# A minibinder at an aromatic patch of aminoglycoside-2''-adenylyltransferase

A phenylalanine on a strand of aminoglycoside-2''-adenylyltransferase, flanked by a loop tryptophan, marked the site where a 78-residue minibinder was placed. All structures and binding outcomes described here came from computation, and none from measurement.

Target sequence: MEQPGSCGQQADGMPAIEVVAVVDWLENHGAVYVVTGGWAVDALVGHRTRDHGDLDVIVEAGACEALLRWLSGRGYEVVTDWLPIRVELRRGSCGVDVHPMEVGPGGDGVQAGFGTQVFEHRASSRTLGRIGGRQVVVADATTLLNLHEGYEPRAQDLHDIALLRRLADRAR

Starting binder: NEEVRERLKEIYKTFRIQVEFLDENPEERNSYEYKRLKELLERADPEADDLEEQLEEFEEFLKEMEKFFSKKKLNPFQ

Predicted starting complex, target first:
Amino acid sequence: MEQPGSCGQQADGMPAIEVVAVVDWLENHGAVYVVTGGWAVDALVGHRTRDHGDLDVIVEAGACEALLRWLSGRGYEVVTDWLPIRVELRRGSCGVDVHPMEVGPGGDGVQAGFGTQVFEHRASSRTLGRIGGRQVVVADATTLLNLHEGYEPRAQDLHDIALLRRLADRAR
Amino acid sequence: NEEVRERLKEIYKTFRIQVEFLDENPEERNSYEYKRLKELLERADPEADDLEEQLEEFEEFLKEMEKFFSKKKLNPFQ
């Protein structure tokens, strides 16, 4: 059976329908998640502003094993295994970059980094955006701006930063 | 001794991740830390007779790498 709009059929990266499939899985399994990266920027804007090669998502650590098994069943293969820090999977033109988060009782979370680094993620930094007509949980514009610090931005980063600055200014 | 071997395997994974991250960071290709990581990984042997000496050396360098990432403000989400 052929799947229209599959990851191997689009020259312009990961389609919104595949992003929605991943988000649907997470919500159906009751997992805490937060979309970040370029898809989160477009979700806050409310429409696609550029092509995206992957979905960046923070996921409740307890759900990650099942998510990876489900992604493997969809034809994804692990290409970077830095667990418990992150794991990146690919299927043709689609990618999913999973960042585990230990979630506490109030919804705040902690992500592991190098060595003893920890990165806090407050529940209050989550907001709603739209991807393909679907509401999705995303990091807010301030959080996304902070995630662009500390490295040389590429053209896509500069595109996203400009949008995020406008969004953050309007929220003042 | 099995506990030592398991701890060493955890450190080996940590160092491999750090090398993979630094491979993509051109400013650090000539750094002492990057070169030392690769050197230690080349000598990594969980079947060696001197596992406790290896662990002591690797644990010490793990601490050096934590300071390095902190001082340089490097993290895996960049």

That phenylalanine was the target's F114, and the tryptophan was W82. From the binder's first helix, I17 and F21 lay against both rings, while E20 hydrogen-bonded to W82. The third helix set F69 against the target's F114, and the binder's tail stretched across the target's I85, H99, F119 and Y151. Each mutant was made from, and compared with, the incumbent, the best design up to that point.

## The helices over W82 and F114

E to R at position 66 gave a binder predicted to be worse. The glutamate had rested against the target's G115 and T116. The mutant could not be placed reliably, but a long, positive side chain may suit that tight turn poorly.

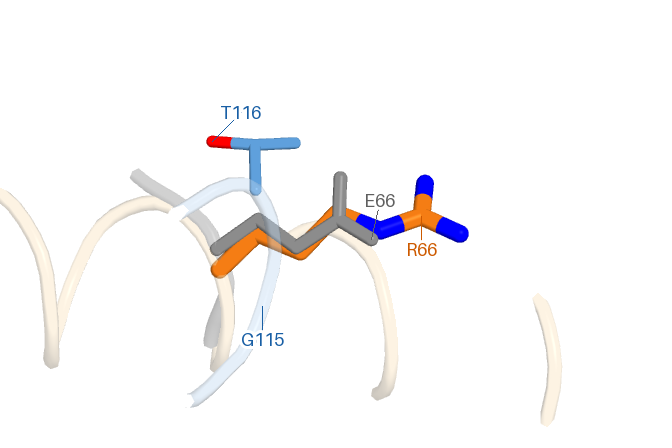
E to R at position 66 beside the target's G115 and T116, with the old side chain gray, the new one orange and target residues blue. Here and below, any dashes link polar atoms that lie close in one sampled model; the text follows the consensus of the predictions, so the two can differ.

The model suggested that I to E at position 17 left affinity far lower than before. Isoleucine had touched the target's W82 and F114, and no dependable arrangement emerged with glutamate. Burying a carboxylate between these rings would probably cost it its water with little in return.

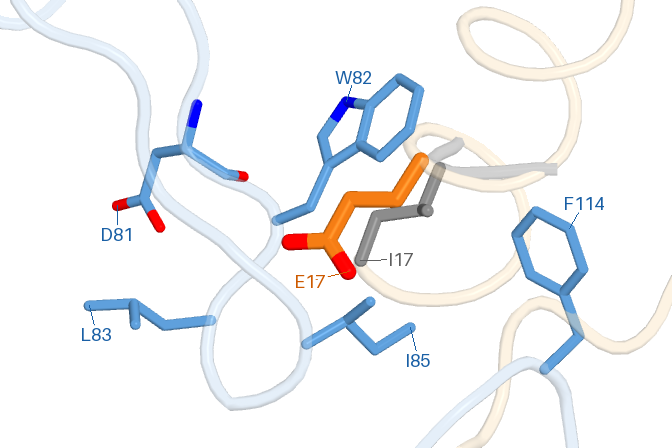
I to E at position 17, overlaid on the earlier pose near the target's W82, I85 and F114.

F to V at both positions 21 and 69 was predicted to render the binder much less potent than the incumbent. Both phenylalanines had met the target's F114, and F21 also met W82. The new contacts were uncertain. Valine is nonpolar but probably too short to cover the same surface, though the loss could not be divided between the edits.

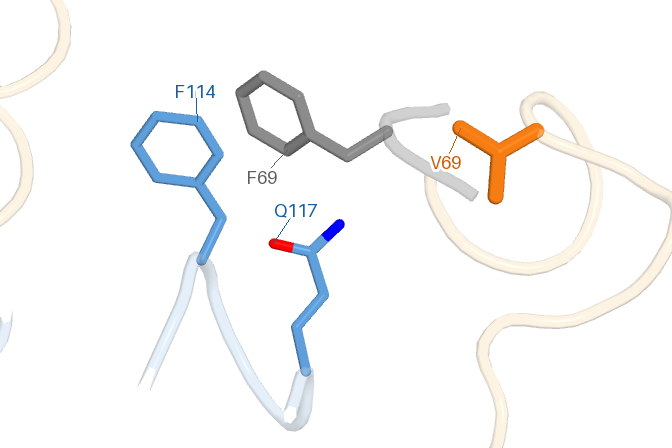
F to V at position 69, overlaid on the earlier pose near the target's F114 and Q117.

Put simply, F to N at position 21 made the modelled binder stick far less tightly. The complex had no trustworthy geometry, yet this single edit showed that the position mattered by itself. A small polar amide presumably could not replace a ring lying against the target's W82 and F114.

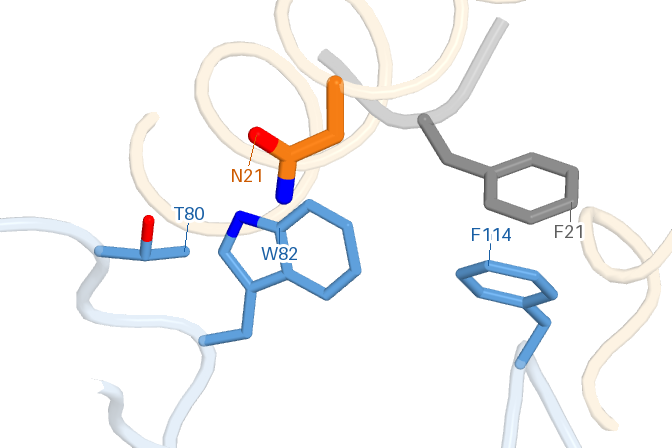
F to N at position 21, overlaid on the earlier pose near the target's T80, W82 and F114.

In the mutant with I to H at position 17 and E to N at position 66, the computed hold was much weaker. Neither new side chain could be located with confidence. A polar imidazole probably fitted the target's W82 and F114 badly, although losing the acid beside its G115 and T116 may have contributed.

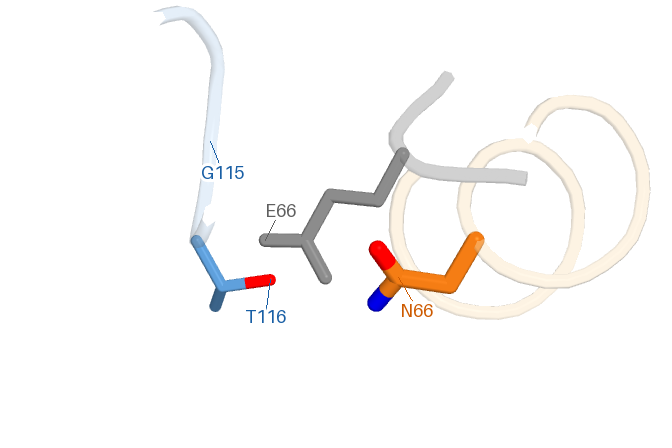
E to N at position 66, overlaid on the earlier pose near the target's G115 and T116.

The binder was altered by F to E at position 69 and Q to E at position 78, and its predicted grip was greatly loosened. The old residues had touched the target's F114 and Y151, respectively. Both edits brought negative charge to aromatic contacts, a plausible penalty, but no reliable structure was obtained to show which mattered.

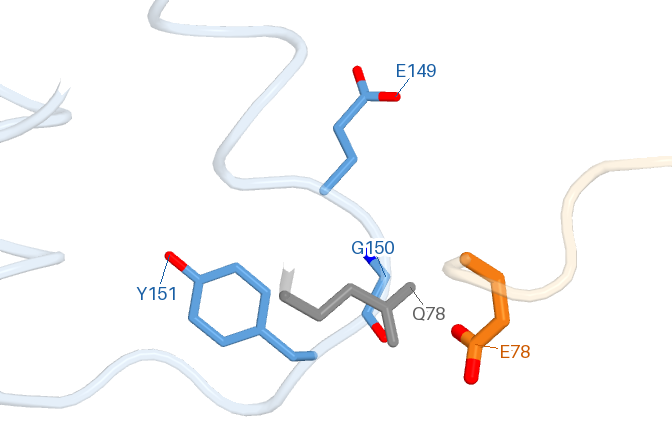
Q to E at position 78, overlaid on the earlier pose near the target's E149, G150 and Y151.

F to E at position 21 with F to I at position 69 gave a far worse binder in the prediction. Its placement was unresolved. The target's F114 had again lost both aromatic partners, and a charge at position 21 was likely unwelcome there. The starting design remained the incumbent.

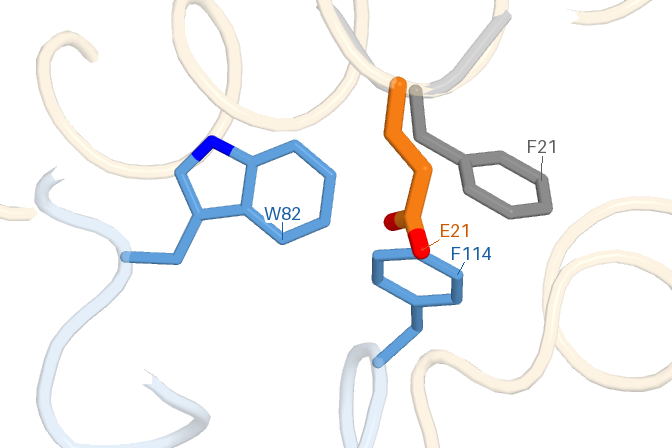
F to E at position 21, overlaid on the earlier pose near the target's W82 and F114.

## The D81 to L83 edge and its neighbours

The model suggested that K to R at position 13 with M to S at position 65 left affinity higher than before. Lysine had hydrogen-bonded to the backbone of the target's L83. Arginine kept that bond and added both a backbone hydrogen bond and a salt bridge to the target's D81, as its broad guanidinium group allows. Position 65 had no steady contact before or after, so arginine was the likelier cause, though it was not tested alone. Both edits were carried forward.

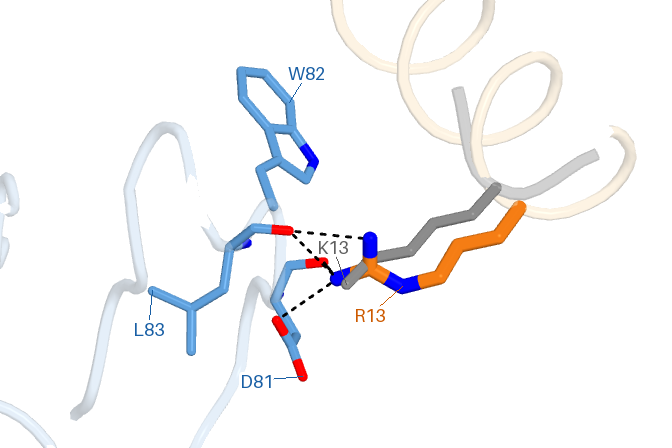
K to R at position 13 beside the target's D81, W82 and L83.

F to Y at both positions 21 and 69 was expected to render the binder less potent than the new incumbent. Y21 still lay against the target's W82 and F114, but Y69 made no lasting contact. The binder shifted, gaining contacts with the target's P84 while its own E20 lost W82. The added hydroxyls may have been hard to accommodate in the original arrangement.

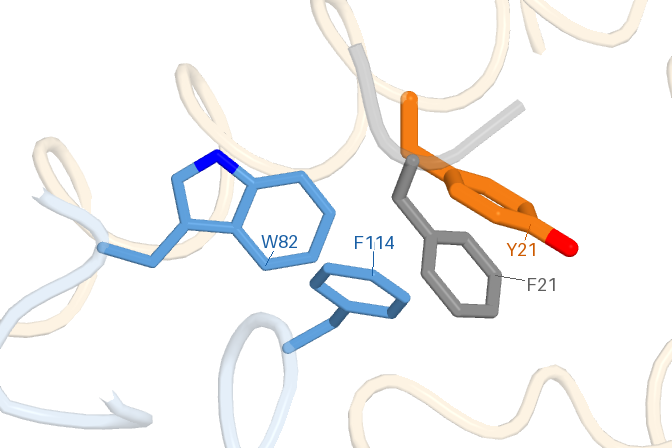
F to Y at position 21 beside the target's W82 and F114.

In plain terms, R to Q at position 13 with E to A at position 24 made the modelled binder stick less tightly. Glutamine lost arginine's bonds to the target's D81 and L83, although the binder's R16 picked up the D81 backbone. The binder's E24 had only grazed the target's W82 and R86, and alanine made no steady contact, so the lost arginine seemed the larger cost.

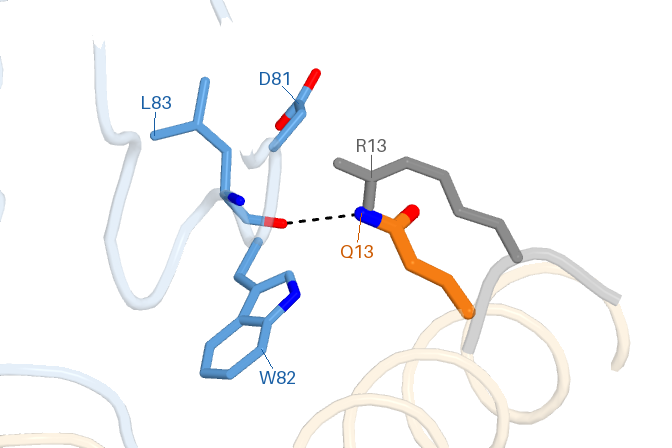
R to Q at position 13 beside the target's D81, W82 and L83.

## The G115 to Q117 turn

In the mutant with T to S at position 14, the predicted hold was stronger. Threonine had made no steady contact, and serine only brushed the target's G115. Elsewhere, the binder's E66 and S70 gained hydrogen bonds to the target's T116 and Q117, respectively, while its L74 lost a backbone bond to Q117. Removing a methyl group may have let the helices settle differently against the turn. This mutant became the incumbent.

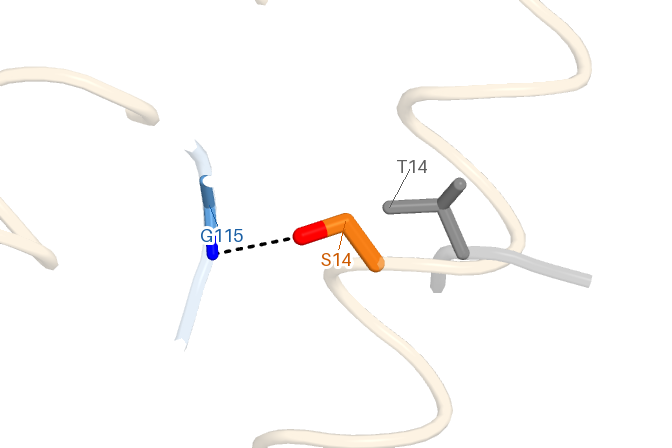
T to S at position 14 beside the target's G115.

The binder was altered by F to H at position 15 and S to K at position 70, and its computed grip was loosened. Lysine only skimmed the target's Q117, to which serine had hydrogen-bonded, and this may explain the loss. Position 15 made no steady contact in either form, but an effect on the binder's own fold was possible.

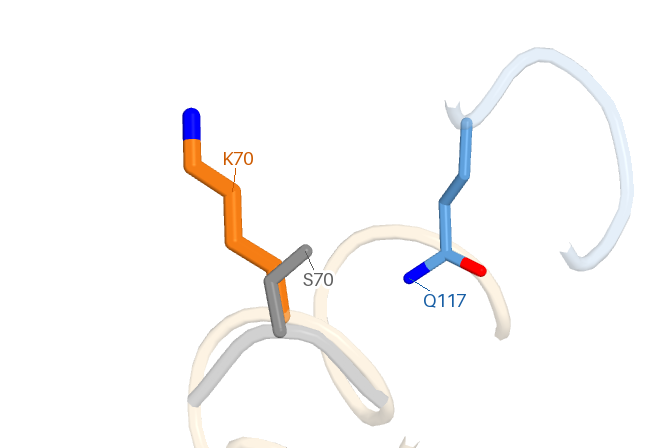
S to K at position 70 beside the target's Q117.

F to E at position 21 with E to M at position 66 gave a binder predicted to be far worse. No credible bound structure resulted. The edits removed a ring from the target's W82 and F114 and a hydrogen-bonding carboxylate from its T116. Given the earlier asparagine mutant at position 21, the first loss might have sufficed.

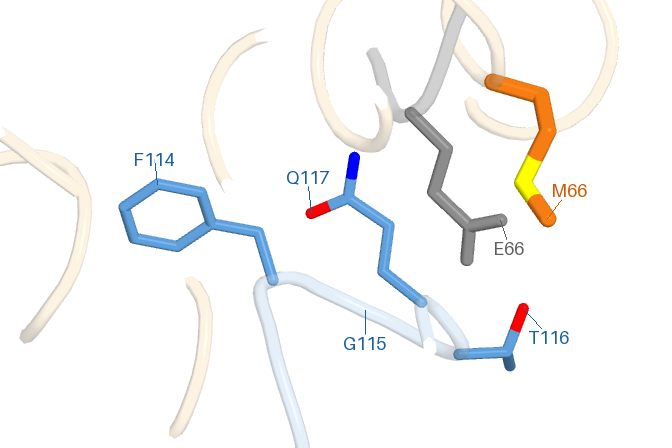
E to M at position 66, overlaid on the earlier pose near the target's F114, G115, T116 and Q117.

## The tail across I85 and F119

The model suggested that K to P at position 73 with P to L at position 76 left affinity lower than before. K73 had formed a salt bridge with the target's E149, whereas P73 leaned on G150. The binder's P76 had nestled among the target's I85, G113 and F114, with a backbone hydrogen bond to R86, and leucine retained only F114. Since proline restricts the backbone, either edit could have reshaped the tail.

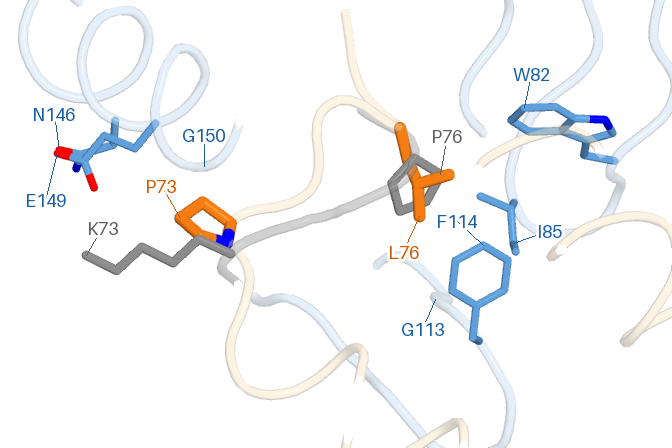
P to L at position 76 and K to P at position 73 near the target's I85, G113, F114, E149 and G150.

I to M at position 17 with P to L at position 76 was predicted to render the binder far less potent than the incumbent. Methionine still touched the target's W82 and F114, but the binder shifted, and leucine left proline's site for the target's F119. Both mutants containing L76 thus lost contacts that proline had made, although neither isolated that edit.

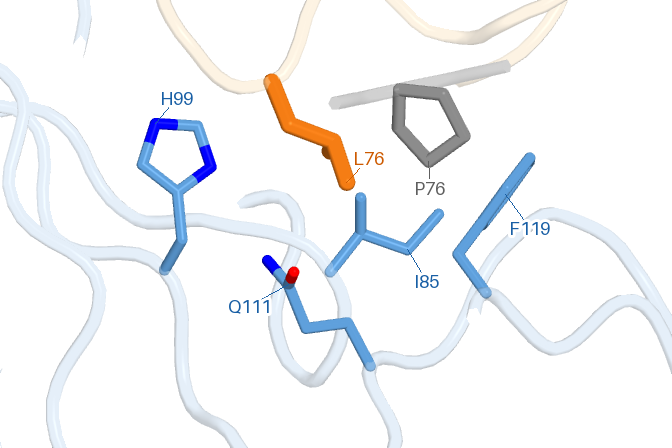
P to L at position 76 near the target's I85, H99, Q111 and F119, with the old binder overlaid on the new pose.

## Around T116, I85 and G150

In the mutant with I to L at position 11 and E to D at position 66, the computed hold was much stronger. Aspartate, one methylene shorter, kept hydrogen bonds to the backbone and side chain of the target's T116 but no longer rested on G115 or Q117. The binder's L62 now met G115 and T116, and its L74 regained the backbone bond to Q117. The binder's S70 and K73 lost their polar links, while its E27 was no longer near the like charge of the target's E152.

The shorter acid may have drawn the third helix closer to the turn. Position 11 made no steady contact before or after, but could have helped through internal packing. Both edits were kept.

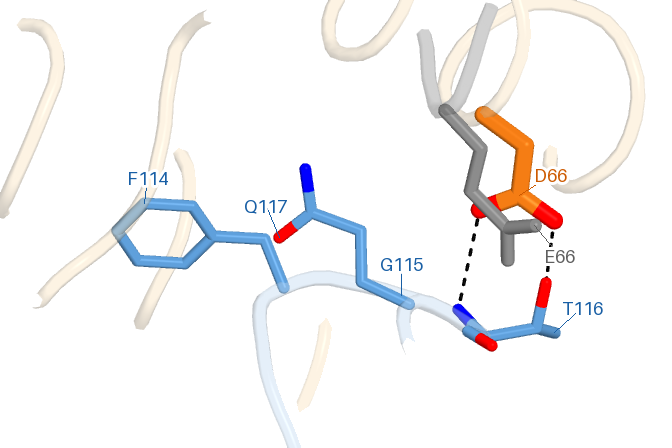
E to D at position 66 beside the target's F114, G115, T116 and Q117.

The binder was altered by I to M at position 17 alone, and its predicted grip was greatly loosened. Methionine reached the target's W82 and F114 but missed I85, which isoleucine had also touched, and the binder's E27 again approached the target's E152. These changes were modest for so large a loss. The site seemed to need isoleucine's compact, branched shape as well as its nonpolar character.

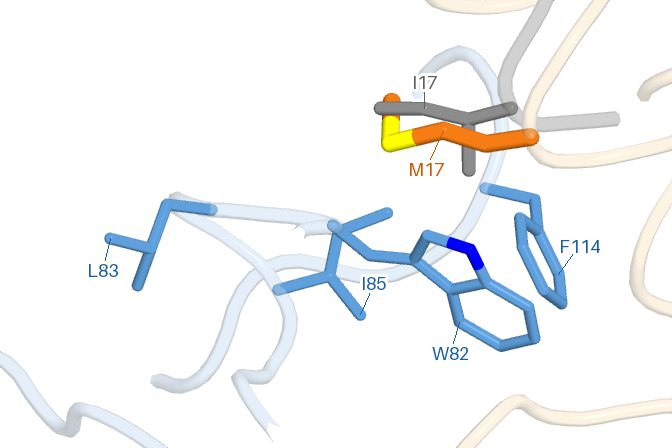
I to M at position 17 beside the target's W82, L83, I85 and F114.

E to K at position 56 with K to G at position 73 brought essentially no change in predicted binding. Position 56 made no steady contact with either charge, and lysine and glycine alike only grazed the target's G150. With the K73 salt bridge already absent, there was apparently little to lose. The incumbent was retained.

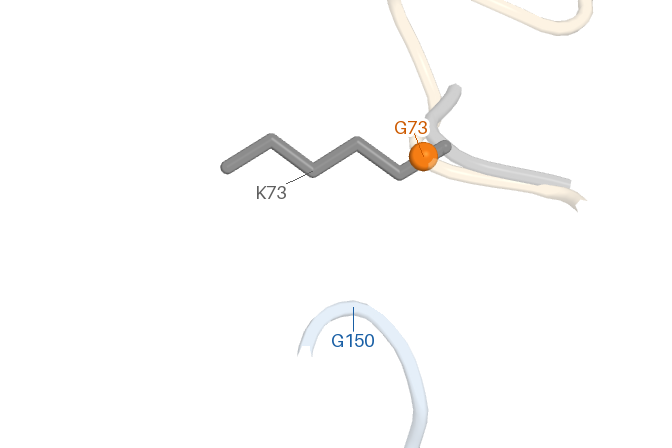
K to G at position 73 beside the target's G150.

## The whole interface

The best design carried I to L at position 11, K to R at position 13, T to S at position 14, M to S at position 65 and E to D at position 66. It was predicted to bind far better than the starting design, and its interface was modelled with confidence.

Final binder: NEEVRERLKELYRSFRIQVEFLDENPEERNSYEYKRLKELLERADPEADDLEEQLEEFEEFLKESDKFFSKKKLNPFQ

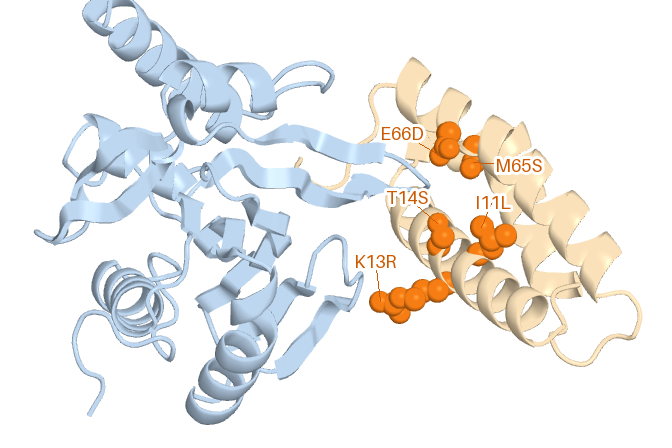
The final complex, with the target pale blue, the binder pale orange and the side chains that differ from the start as orange spheres.

The predictions favored a closely fitted nonpolar core over the target's W82 and F114: isoleucine at binder position 17, phenylalanine at 21 and, on the evidence of paired edits, phenylalanine at 69 and proline at 76. Around it they favored arginine at 13 for the target's D81 and L83, a small serine at 14 near G115, and an acid at 66 for T116, with aspartate there in the best design. Binder positions 56 and 73 tolerated the lysine and glycine tried in that design. The changes to avoid were charged, polar or smaller residues in the core and a positive residue at 66. Even conservative replacements, methionine at 17 or tyrosines at 21 and 69 together, lowered predicted binding.